# Side-chain requirements of a nanobody interface with the CRK8 Gnk2-homologous domain

The site considered here, on the Gnk2-homologous domain of Arabidopsis thaliana cysteine-rich receptor-like protein kinase 8 (CRK8), mixes nonpolar strand residues with acidic and basic side chains. A binder must cover the nonpolar surface while accommodating charges of both signs. All structures and outcomes below are computational predictions, untested by experiment.

Target sequence: FYLNHDCPNRTTYSSNSTYSTNLKTLLSSFASRNASYSTGFQNIRAGQTPDRVTGLFLCRGDLSPEVCSNCVAFSVNESLTRCPNQREAVFYYEECILRYSHKNF

Starting nanobody (VHH) sequence: QVQLQESGGGLVQAGGSLRLSCKASGISLRTYEVTWYRQAPGKERELVALILSKGYAMTVDSVKGRFTISRDNVQNTVYLEMNNLKPEDTAVYYCNADRRGTDDNYWGQGTQVTVSS

In silico complex, binder last:
């Protein structure tokens, strides 16, 4: 289940910025029915430099697509409430990890 | 100056094993998240494994049970132990070290892994 998260307050963004739009686009794609839950991994980018967001999710490899999708969707919602306006965050659970940043990884 | 140096690649027969090393200088990897990536010719770079500073580690499904990522803070090195190698594992392997809340994001130059059938 939930293990921890980290979203340093030093690297923030404005709620109405291009970065904000790109992050919402990226997080929406992870929560969509088209995400790669059967493979358990997706690493994507949204937007263009200097406002590009890089993100990934990774599910434990022994999980069903349903368990993976539930963990990822839950972590997306948690990032919106626990890490408002931070450019980068990681959320990690026993089942999956969600990570995003303005840095390329 | 910060440098990540990958090593341990090479040519190996299918079913064989290799251990890759990502050794850092100029930083202490203890507080960094380290990720191994690979890139085959003509393909996009893909994540293989990650290890967080607090020891949480995970691998992608395609290498589950075959690859293990680990950290040795005394040697300032992160390892990728690769067992039961397959031709589809052939790629250049890169390590990335990242620390959230800073500008720190470093890449190595890569090490070639070639698995022959």
């Amino acid at each position: 289940f939930y293990l921890n998260h980290d979203c340093p307050n030093r690297t923030t963004y404005s709620s109405n910025s291009t970065y904000s739009t790109n992050l919402k686009t990226l997080l929406s794609s992870f929560a969509s029915r088209n995400a790669s839950y059967s493979t358990g991994f997706q690493n994507i980018r949204a937007g263009q430099t200097p406002d590009r967001v890089t993100g990934l999710f990774l599910c434990r490899g022994d999980l069903s697509p349903e368990v993976c999708s539930n963990c990822v969707a839950f972590s997306v919602n948690e990032s919106l409430t626990r890490c408002p306006n931070q450019r980068e965050a990681v959320f990690y659970y026993e089942e999956c990890i969600l990570r995003y940043s303005h840095k390329n990884f | 100056q910060v440098q990540l140096q990958e090593s341990g690649g090479g040519l190996v027969q299918a079913g064989g094993s290799l251990r890759l090393s990502c050794k850092a200088s100029g930083i202490s990897l203890r507080t960094y998240e380290v990720t191994w990536y690979r890139q085959a010719p003509g393909k996009e770079r893909e994540l293989v494994a990650l290890i967080l500073s607090k020891g949480y580690a995970m691998t992608v499904d395609s290498v589950k049970g075959r690859f293990t990522i680990s950290r040795d803070n005394v040697q300032n090195t992160v390892y990728l132990e690769m067992n039961n190698l397959k031709p589809e594992d052939t790629a250049v392997y890169y390590c990335n070290a990242d620390r959230r809340g800073t500008d720190d994001n470093y890449w190595g130059q890569g090490t070639q892994v070639t698995v022959s059938s």

Both chains are numbered sequentially, without an antibody numbering scheme. Each round makes substitutions in the parent sequence, the best design up to that point. Residues belong to the binder unless assigned to the target.

## Round 1. Y56F and N105Q

Relative to the parent sequence, Y56F with N105Q gives an equivalent predicted binder. In CDR2, Tyr56 contacts target Leu3, Tyr92 and Ile97 and hydrogen-bonds to the backbone of target Tyr93; phenylalanine, lacking the hydroxyl, keeps only the Tyr92 contact. In CDR3, Gln105 stays against target Lys103 and adds a hydrogen bond to the target Asn104 backbone. Loss and gain may offset each other, and neither substitution is retained.

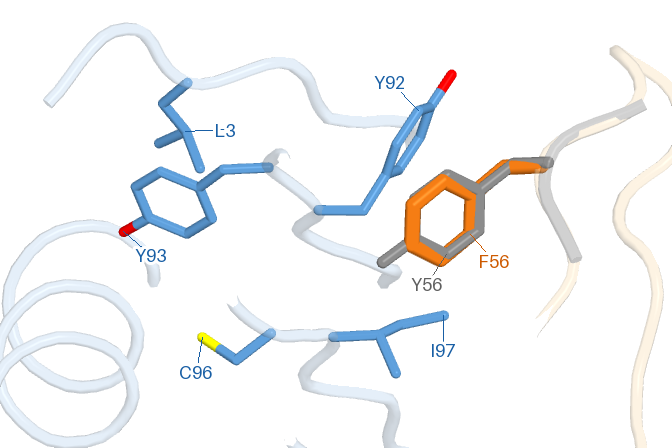
Y56F near target Leu3, Tyr92, Tyr93 and Ile97, with the old side chain in gray, the new one in orange and target residues in blue. Each close-up shows one of several predicted models, with close polar atoms joined by dashes; the description keeps to bonds found in a majority of the models.

## Round 2. R100I

Under R100I, predicted affinity moves downward. Arg100 in CDR3 lies across target Asp6, Pro8, Glu88, Ala89 and Val90, forming a salt bridge with Asp6 but sitting near the like charge of target Arg99. Isoleucine covers the same residues without either electrostatic interaction, and CDR2 loses some contacts. The lost salt bridge or the branched shape could be responsible. Arginine stays.

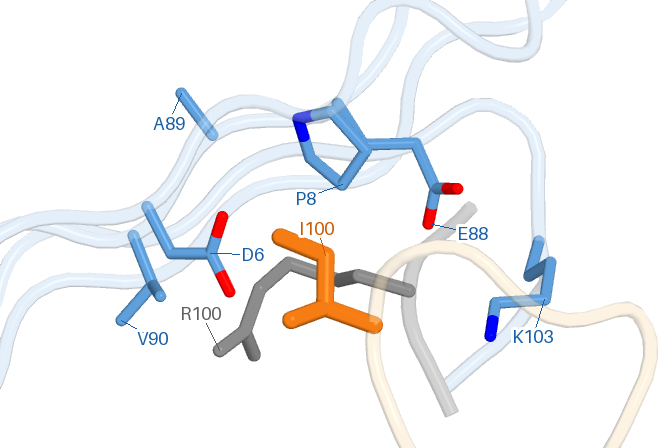
R100I beside target Asp6, Pro8, Glu88, Ala89 and Val90.

## Round 3. M58Y and T59M

Computationally, the binder carrying M58Y and T59M binds unfavorably compared with the parent sequence. In CDR2, Met58 rests against target Leu58, Cys59 and Arg60, while Thr59 only grazes target Leu58. The variant cannot be placed reliably on the target, so contacts offer no explanation. The pair is discarded.

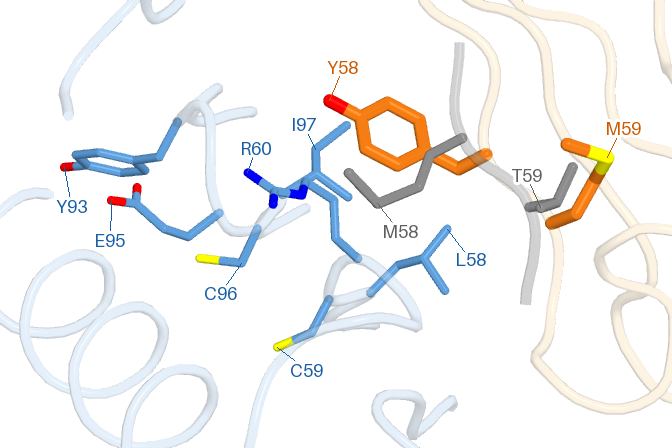
M58Y and T59M near target Leu58, Cys59 and Arg60.

## Round 4. T35Y and R100L

Together, T35Y and R100L make the nanobody a better predicted binder. Thr35 in CDR1 scarcely reaches target Arg99, whereas tyrosine both lies against it and hydrogen-bonds to it. Leu100 keeps contact with target Asp6, Pro8, Glu88 and Val90, giving up the salt bridge but removing a positive charge near target Arg99. Glu33 loses its own salt bridge to that arginine. Although the credit cannot be divided, both substitutions enter the parent sequence.

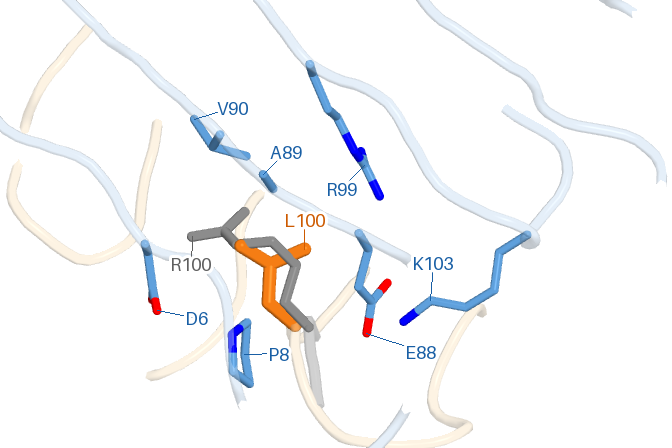
R100L among target Asp6, Pro8, Glu88, Val90 and Arg99.

## Round 5. L100I

Under L100I, modelled affinity falls. Isoleucine keeps leucine's contacts and adds target Ala89, but Leu52 loses target Ile97, and Tyr56 loses target Tyr92 and its bond to the target Tyr93 backbone. CDR2 also loses contacts with isoleucine in round 2, suggesting that branching close to the backbone shifts how the binder sits. Leucine stays.

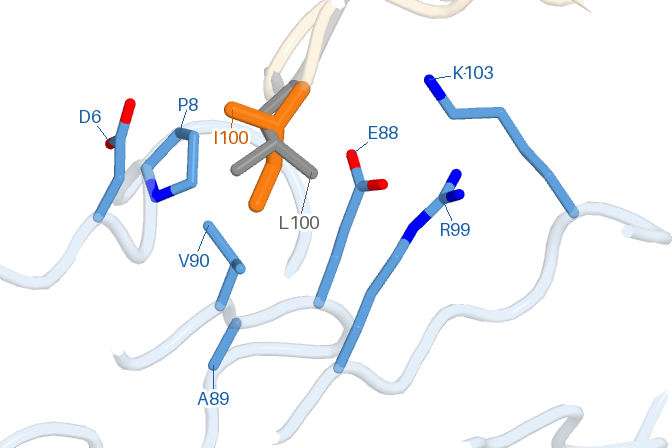
L100I beside target Asp6, Pro8, Glu88, Ala89 and Val90.

## Round 6. Y35A

The binder carrying Y35A is computed to bind less well than the parent sequence. Alanine makes no lasting contact, forfeiting both the packing and the hydrogen bond with target Arg99, and several CDR3 contacts also disappear. This single change supports a contribution from Tyr35 itself, which is kept.

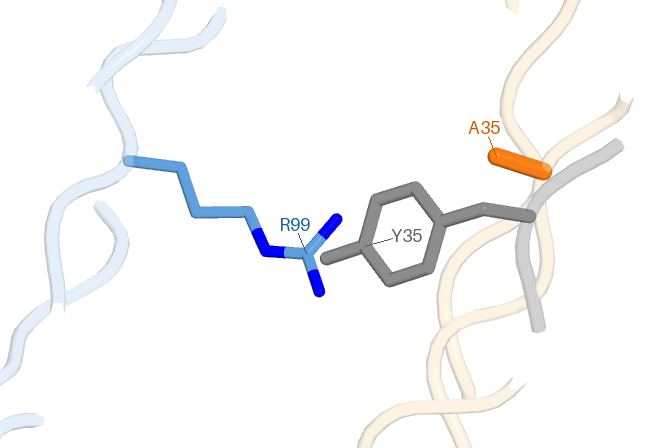
Y35A opposite target Arg99.

## Round 7. Y56D

Y56D yields a poorer predicted binder. Tyr56 lies against target Tyr92, Tyr93 and Ile97 and bonds to the Tyr93 backbone, while aspartate holds none of these interactions. A short, charged side chain appears ill suited to this aromatic and aliphatic patch, and the substitution is dropped.

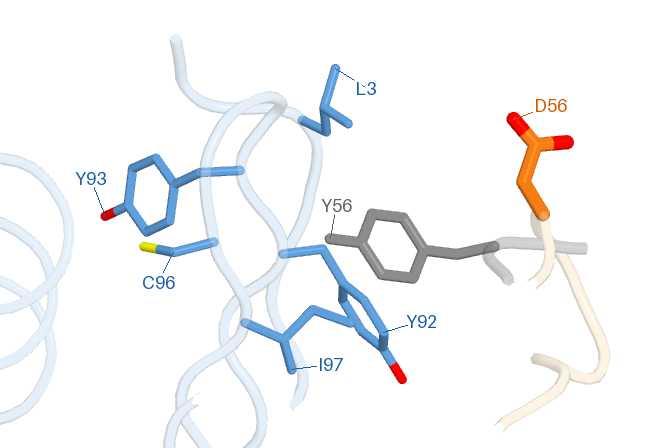
Y56D near target Tyr92, Tyr93 and Ile97.

## Round 8. D104F

With D104F, expected affinity declines. Asp104 in CDR3 makes a backbone hydrogen bond to target Lys103, whereas Phe104 only brushes that residue. The ring finds nothing to bury itself against and may disturb the loop conformation. Aspartate remains.

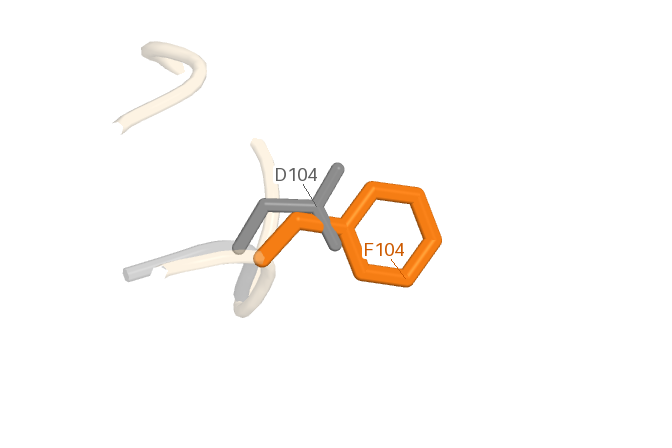
D104F, with no target residue close enough to be drawn.

## Round 9. L52W and L100M

In the model, the binder carrying L52W and L100M compares unfavorably with the parent sequence. At CDR2 position 52, tryptophan keeps target Tyr92 but exchanges target Ile97 for Asn4. Met100 gains target Ala89 and loses Asp6. Either rearrangement could account for the decline, and neither substitution is kept.

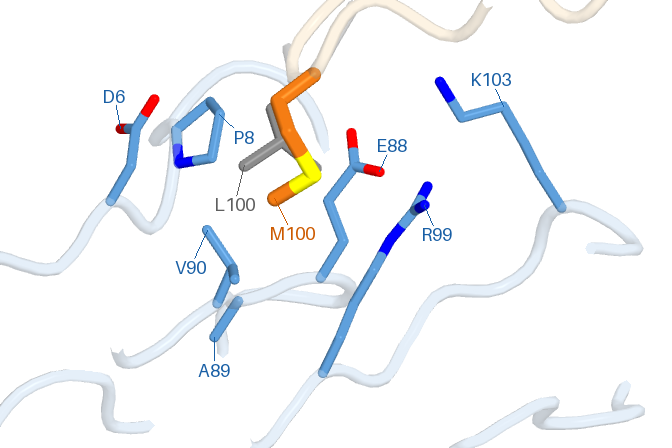
L100M beside target Asp6, Pro8, Glu88, Ala89 and Val90.

## Round 10. E33H

Relative to the parent sequence, E33H makes a better predicted binder. Glu33 in CDR1 has had no stable partner since round 4, whereas histidine hydrogen-bonds to target Asp6. Leu52 also gains target Val90, and Leu100 gains target Ala89. Replacing an idle carboxylate with a hydrogen-bond donor plausibly suits this acidic neighbor. His33 is carried forward.

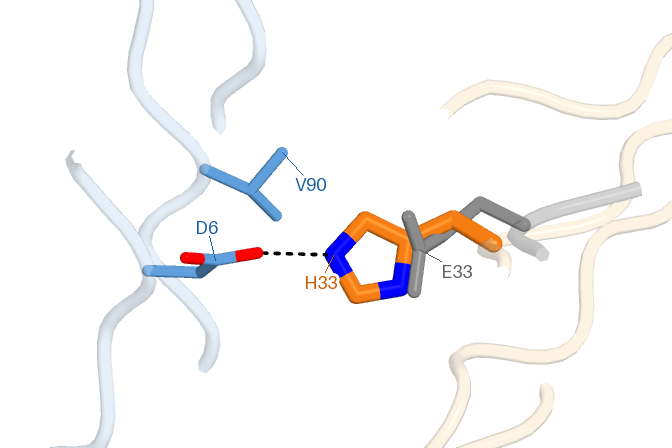
E33H near target Asp6 and Val90.

## Round 11. Y35W and M58F

Under Y35W and M58F, predicted affinity drops sharply. Trp35 contacts target Leu56 and Arg99 but lacks tyrosine's hydrogen bond. Phe58 adds target Cys59 and Ile97 to methionine's contacts with target Leu58, Arg60 and Cys96. Meanwhile, Leu52 loses target Ile97, and Tyr56 loses a hydrogen bond to the target Cys96 backbone. The added bulk may displace these neighbors, though neither ring can be singled out. Both are rejected.

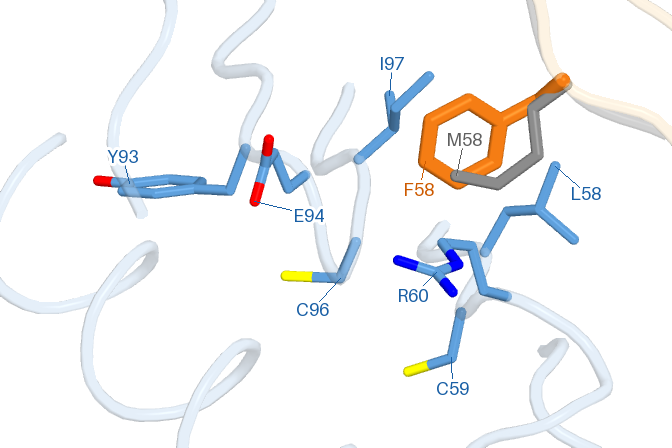
M58F against target Leu58, Cys59, Arg60, Cys96 and Ile97.

## Round 12. L52V and Y56W

Computationally, the L52V and Y56W variant binds less favorably than the parent sequence. The shorter Val52 keeps target Tyr92 but loses Val90 and Ile97. Trp56 preserves tyrosine's packing and its bond to the target Tyr93 backbone, but not the one to target Cys96. Either loss could matter, and the parent sequence stands.

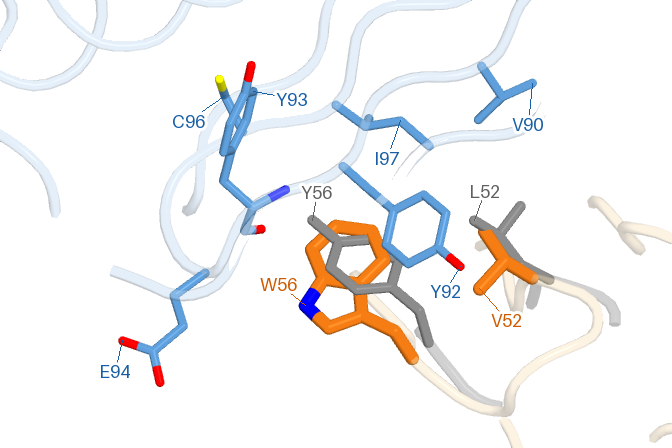
Y56W and L52V near target Val90, Tyr92, Tyr93, Cys96 and Ile97.

## Round 13. L52P and G101Q

L52P with G101Q makes a much poorer predicted binder. Pro52 retains only target Tyr92, and Tyr56 loses both hydrogen bonds to the target backbone. In CDR3, Gln101 trades glycine's backbone bond to target Glu88 for bonds to target Asp6, Cys7 and Arg10. Introducing proline and removing glycine each restrict the backbone, so loop distortion may outweigh the new bonds. Neither change is adopted.

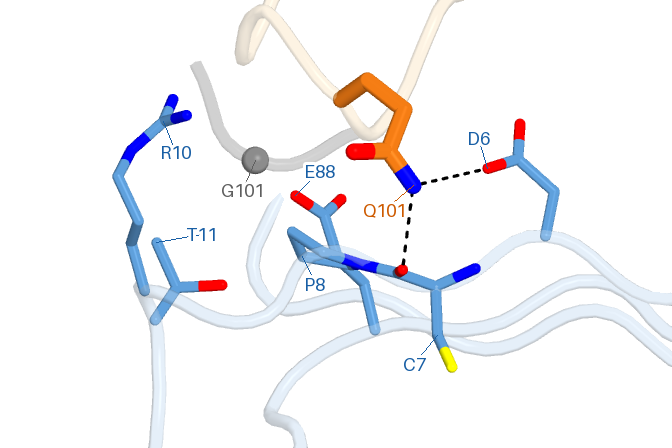
G101Q near target Asp6, Cys7, Arg10 and Glu88.

## Round 14. L100F

Under L100F, computed affinity moves steeply downward. Phenylalanine touches the same target residues as leucine, so the local contacts do not explain the result. Farther away, Tyr56 loses its bond to target Cys96 and framework Trp107 loses target Phe105, hinting that the rigid ring pushes the binder out of position. Leucine is kept.

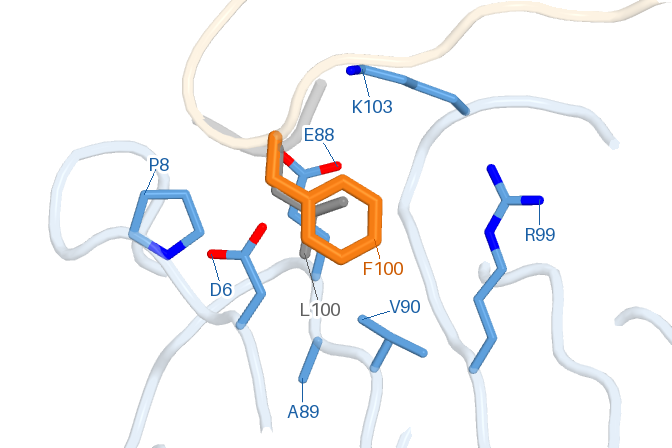
L100F beside target Asp6, Pro8, Glu88, Ala89 and Val90.

## Round 15. Y56R

The binder carrying Y56R is predicted to bind less well than the parent sequence. Arginine keeps target Tyr92 and the bond to the target Tyr93 backbone, and it reaches target Glu94. However, it gives up packing with target Tyr93 and Ile97 and the bond to target Cys96. A flexible cation seems a poor replacement for the ring, and Tyr56 stays.

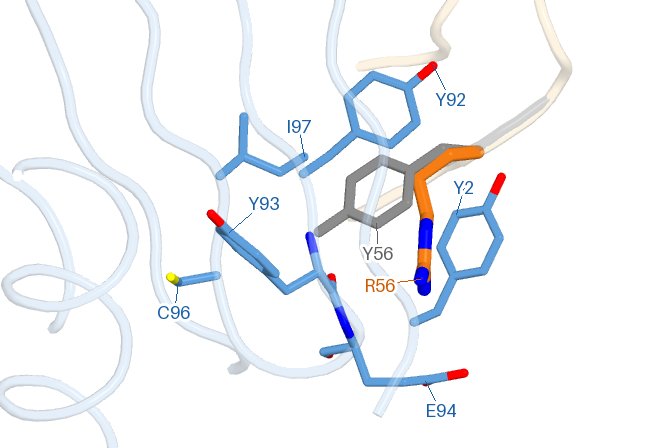
Y56R near target Tyr92, Tyr93, Glu94, Cys96 and Ile97.

## Round 16. N96S and T102S

N96S and T102S, both in CDR3, together give a better predicted binder. Asn96 only skims target Arg99 and Phe105, and serine makes no persistent contact. Ser102 preserves threonine's backbone hydrogen bond to target Lys103 and adds another bond to that residue, while Asp104 loses its own. The new bond or reduced crowding may help, but the effects are not separated. Both substitutions join the parent sequence.

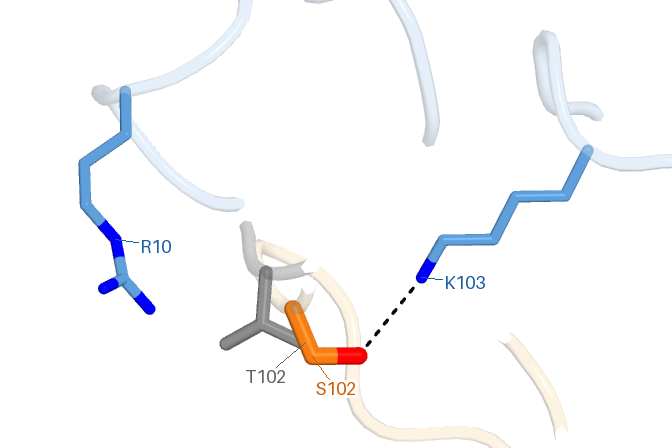
T102S near target Arg10 and Lys103.

## Round 17. L52Y

With L52Y, modelled affinity falls sharply. Tyrosine adds target Val90 to leucine's contacts with target Tyr92 and Ile97, but neighboring Tyr56 loses its packing against target Tyr93 and both bonds to the target backbone. The larger residue appears to gain contact at its neighbor's expense and is not retained.

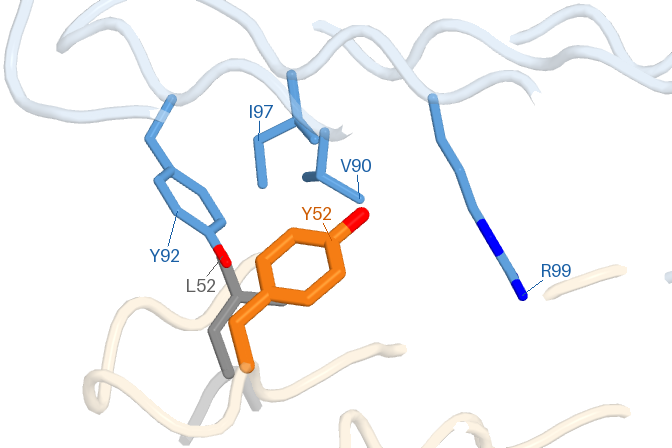
L52Y against target Val90, Tyr92 and Ile97.

## Round 18. Y35R and D103G

Computationally, the binder carrying Y35R and D103G binds far less favorably than the parent sequence. Tyr35 engages target Arg99, while Asp103 in CDR3 has only marginal contact with target Lys103. No reliable complex emerges for the variant. Repulsion between Arg35 and target Arg99 is plausible, as is a loosened CDR3. The pair is discarded.

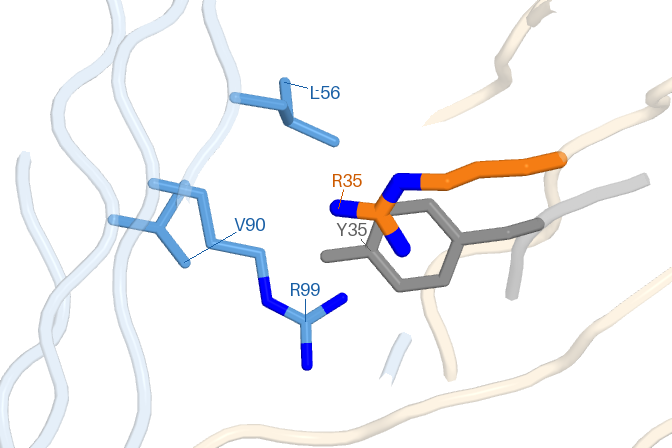
Y35R near target Leu56, Val90 and Arg99.

## Round 19. L52M

Relative to the parent sequence, L52M makes a poorer predicted binder. Methionine preserves the contacts with target Tyr92 and Ile97, yet Tyr56 loses packing with target Tyr93 and Ile97 and its bond to target Cys96. Leucine's shape, beyond its hydrophobicity, appears to help seat Tyr56, and it is kept.

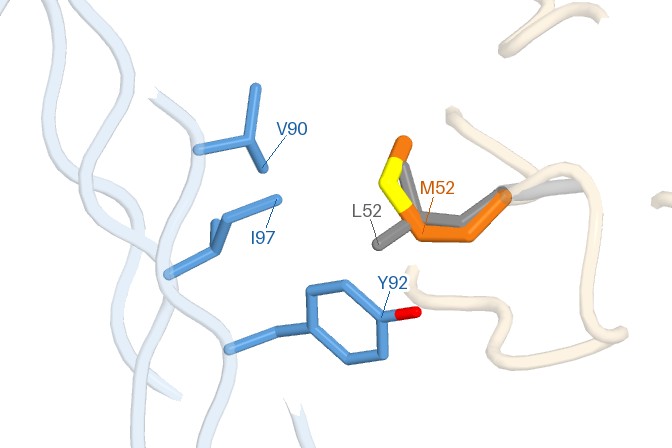
L52M near target Val90, Tyr92 and Ile97.

## The resulting design

The best design is that of round 16. It carries E33H, T35Y, N96S, R100L and T102S, has a confidently modelled interface, and is predicted to bind far better than the starting nanobody.

Final sequence: QVQLQESGGGLVQAGGSLRLSCKASGISLRTYHVYWYRQAPGKERELVALILSKGYAMTVDSVKGRFTISRDNVQNTVYLEMNNLKPEDTAVYYCSADRLGSDDNYWGQGTQVTVSS

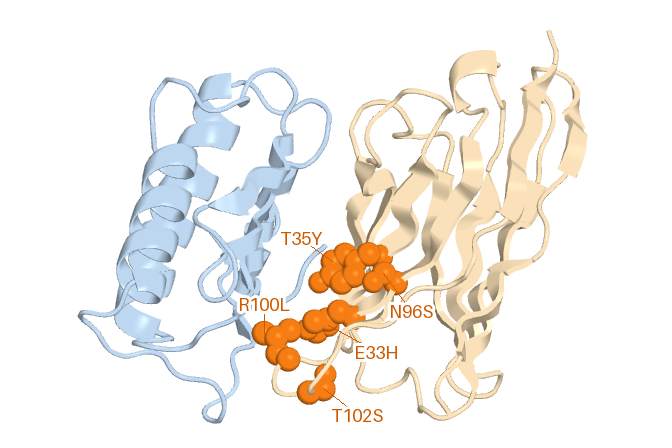
The whole final complex, with the target in pale blue, the binder in pale orange and side chains that differ from the start as orange spheres.

## What the predictions favor

In CDR1, the predictions favor tyrosine at position 35, offering a ring and a hydrogen bond to target Arg99, and histidine at position 33 as a partner for target Asp6. In CDR2, they favor Leu52 and Tyr56 over the patch around target Tyr92 and Ile97, with the tyrosine also bonding to the target backbone. Phenylalanine at position 56 is tolerated, at least alongside N105Q. Met58 remains against target Leu58, although its aromatic replacements are tested only in pairs.

In CDR3, the preferred design places Leu100 over target Pro8 and Val90, keeps Gly101 bonded to target Glu88, and combines Ser96 with a Ser102 that bonds to target Lys103. Salt bridges from Asp98 to target Arg99 and Lys103, and framework contacts with target Phe41 and Phe105, also support the modelled interface but are not tested directly.

The predictions disfavor isoleucine or phenylalanine at position 100, tyrosine or methionine at 52, charged residues at 56, alanine at 35 and phenylalanine at 104. Above all, they argue against bulk that gains local contacts while loosening those of Tyr56.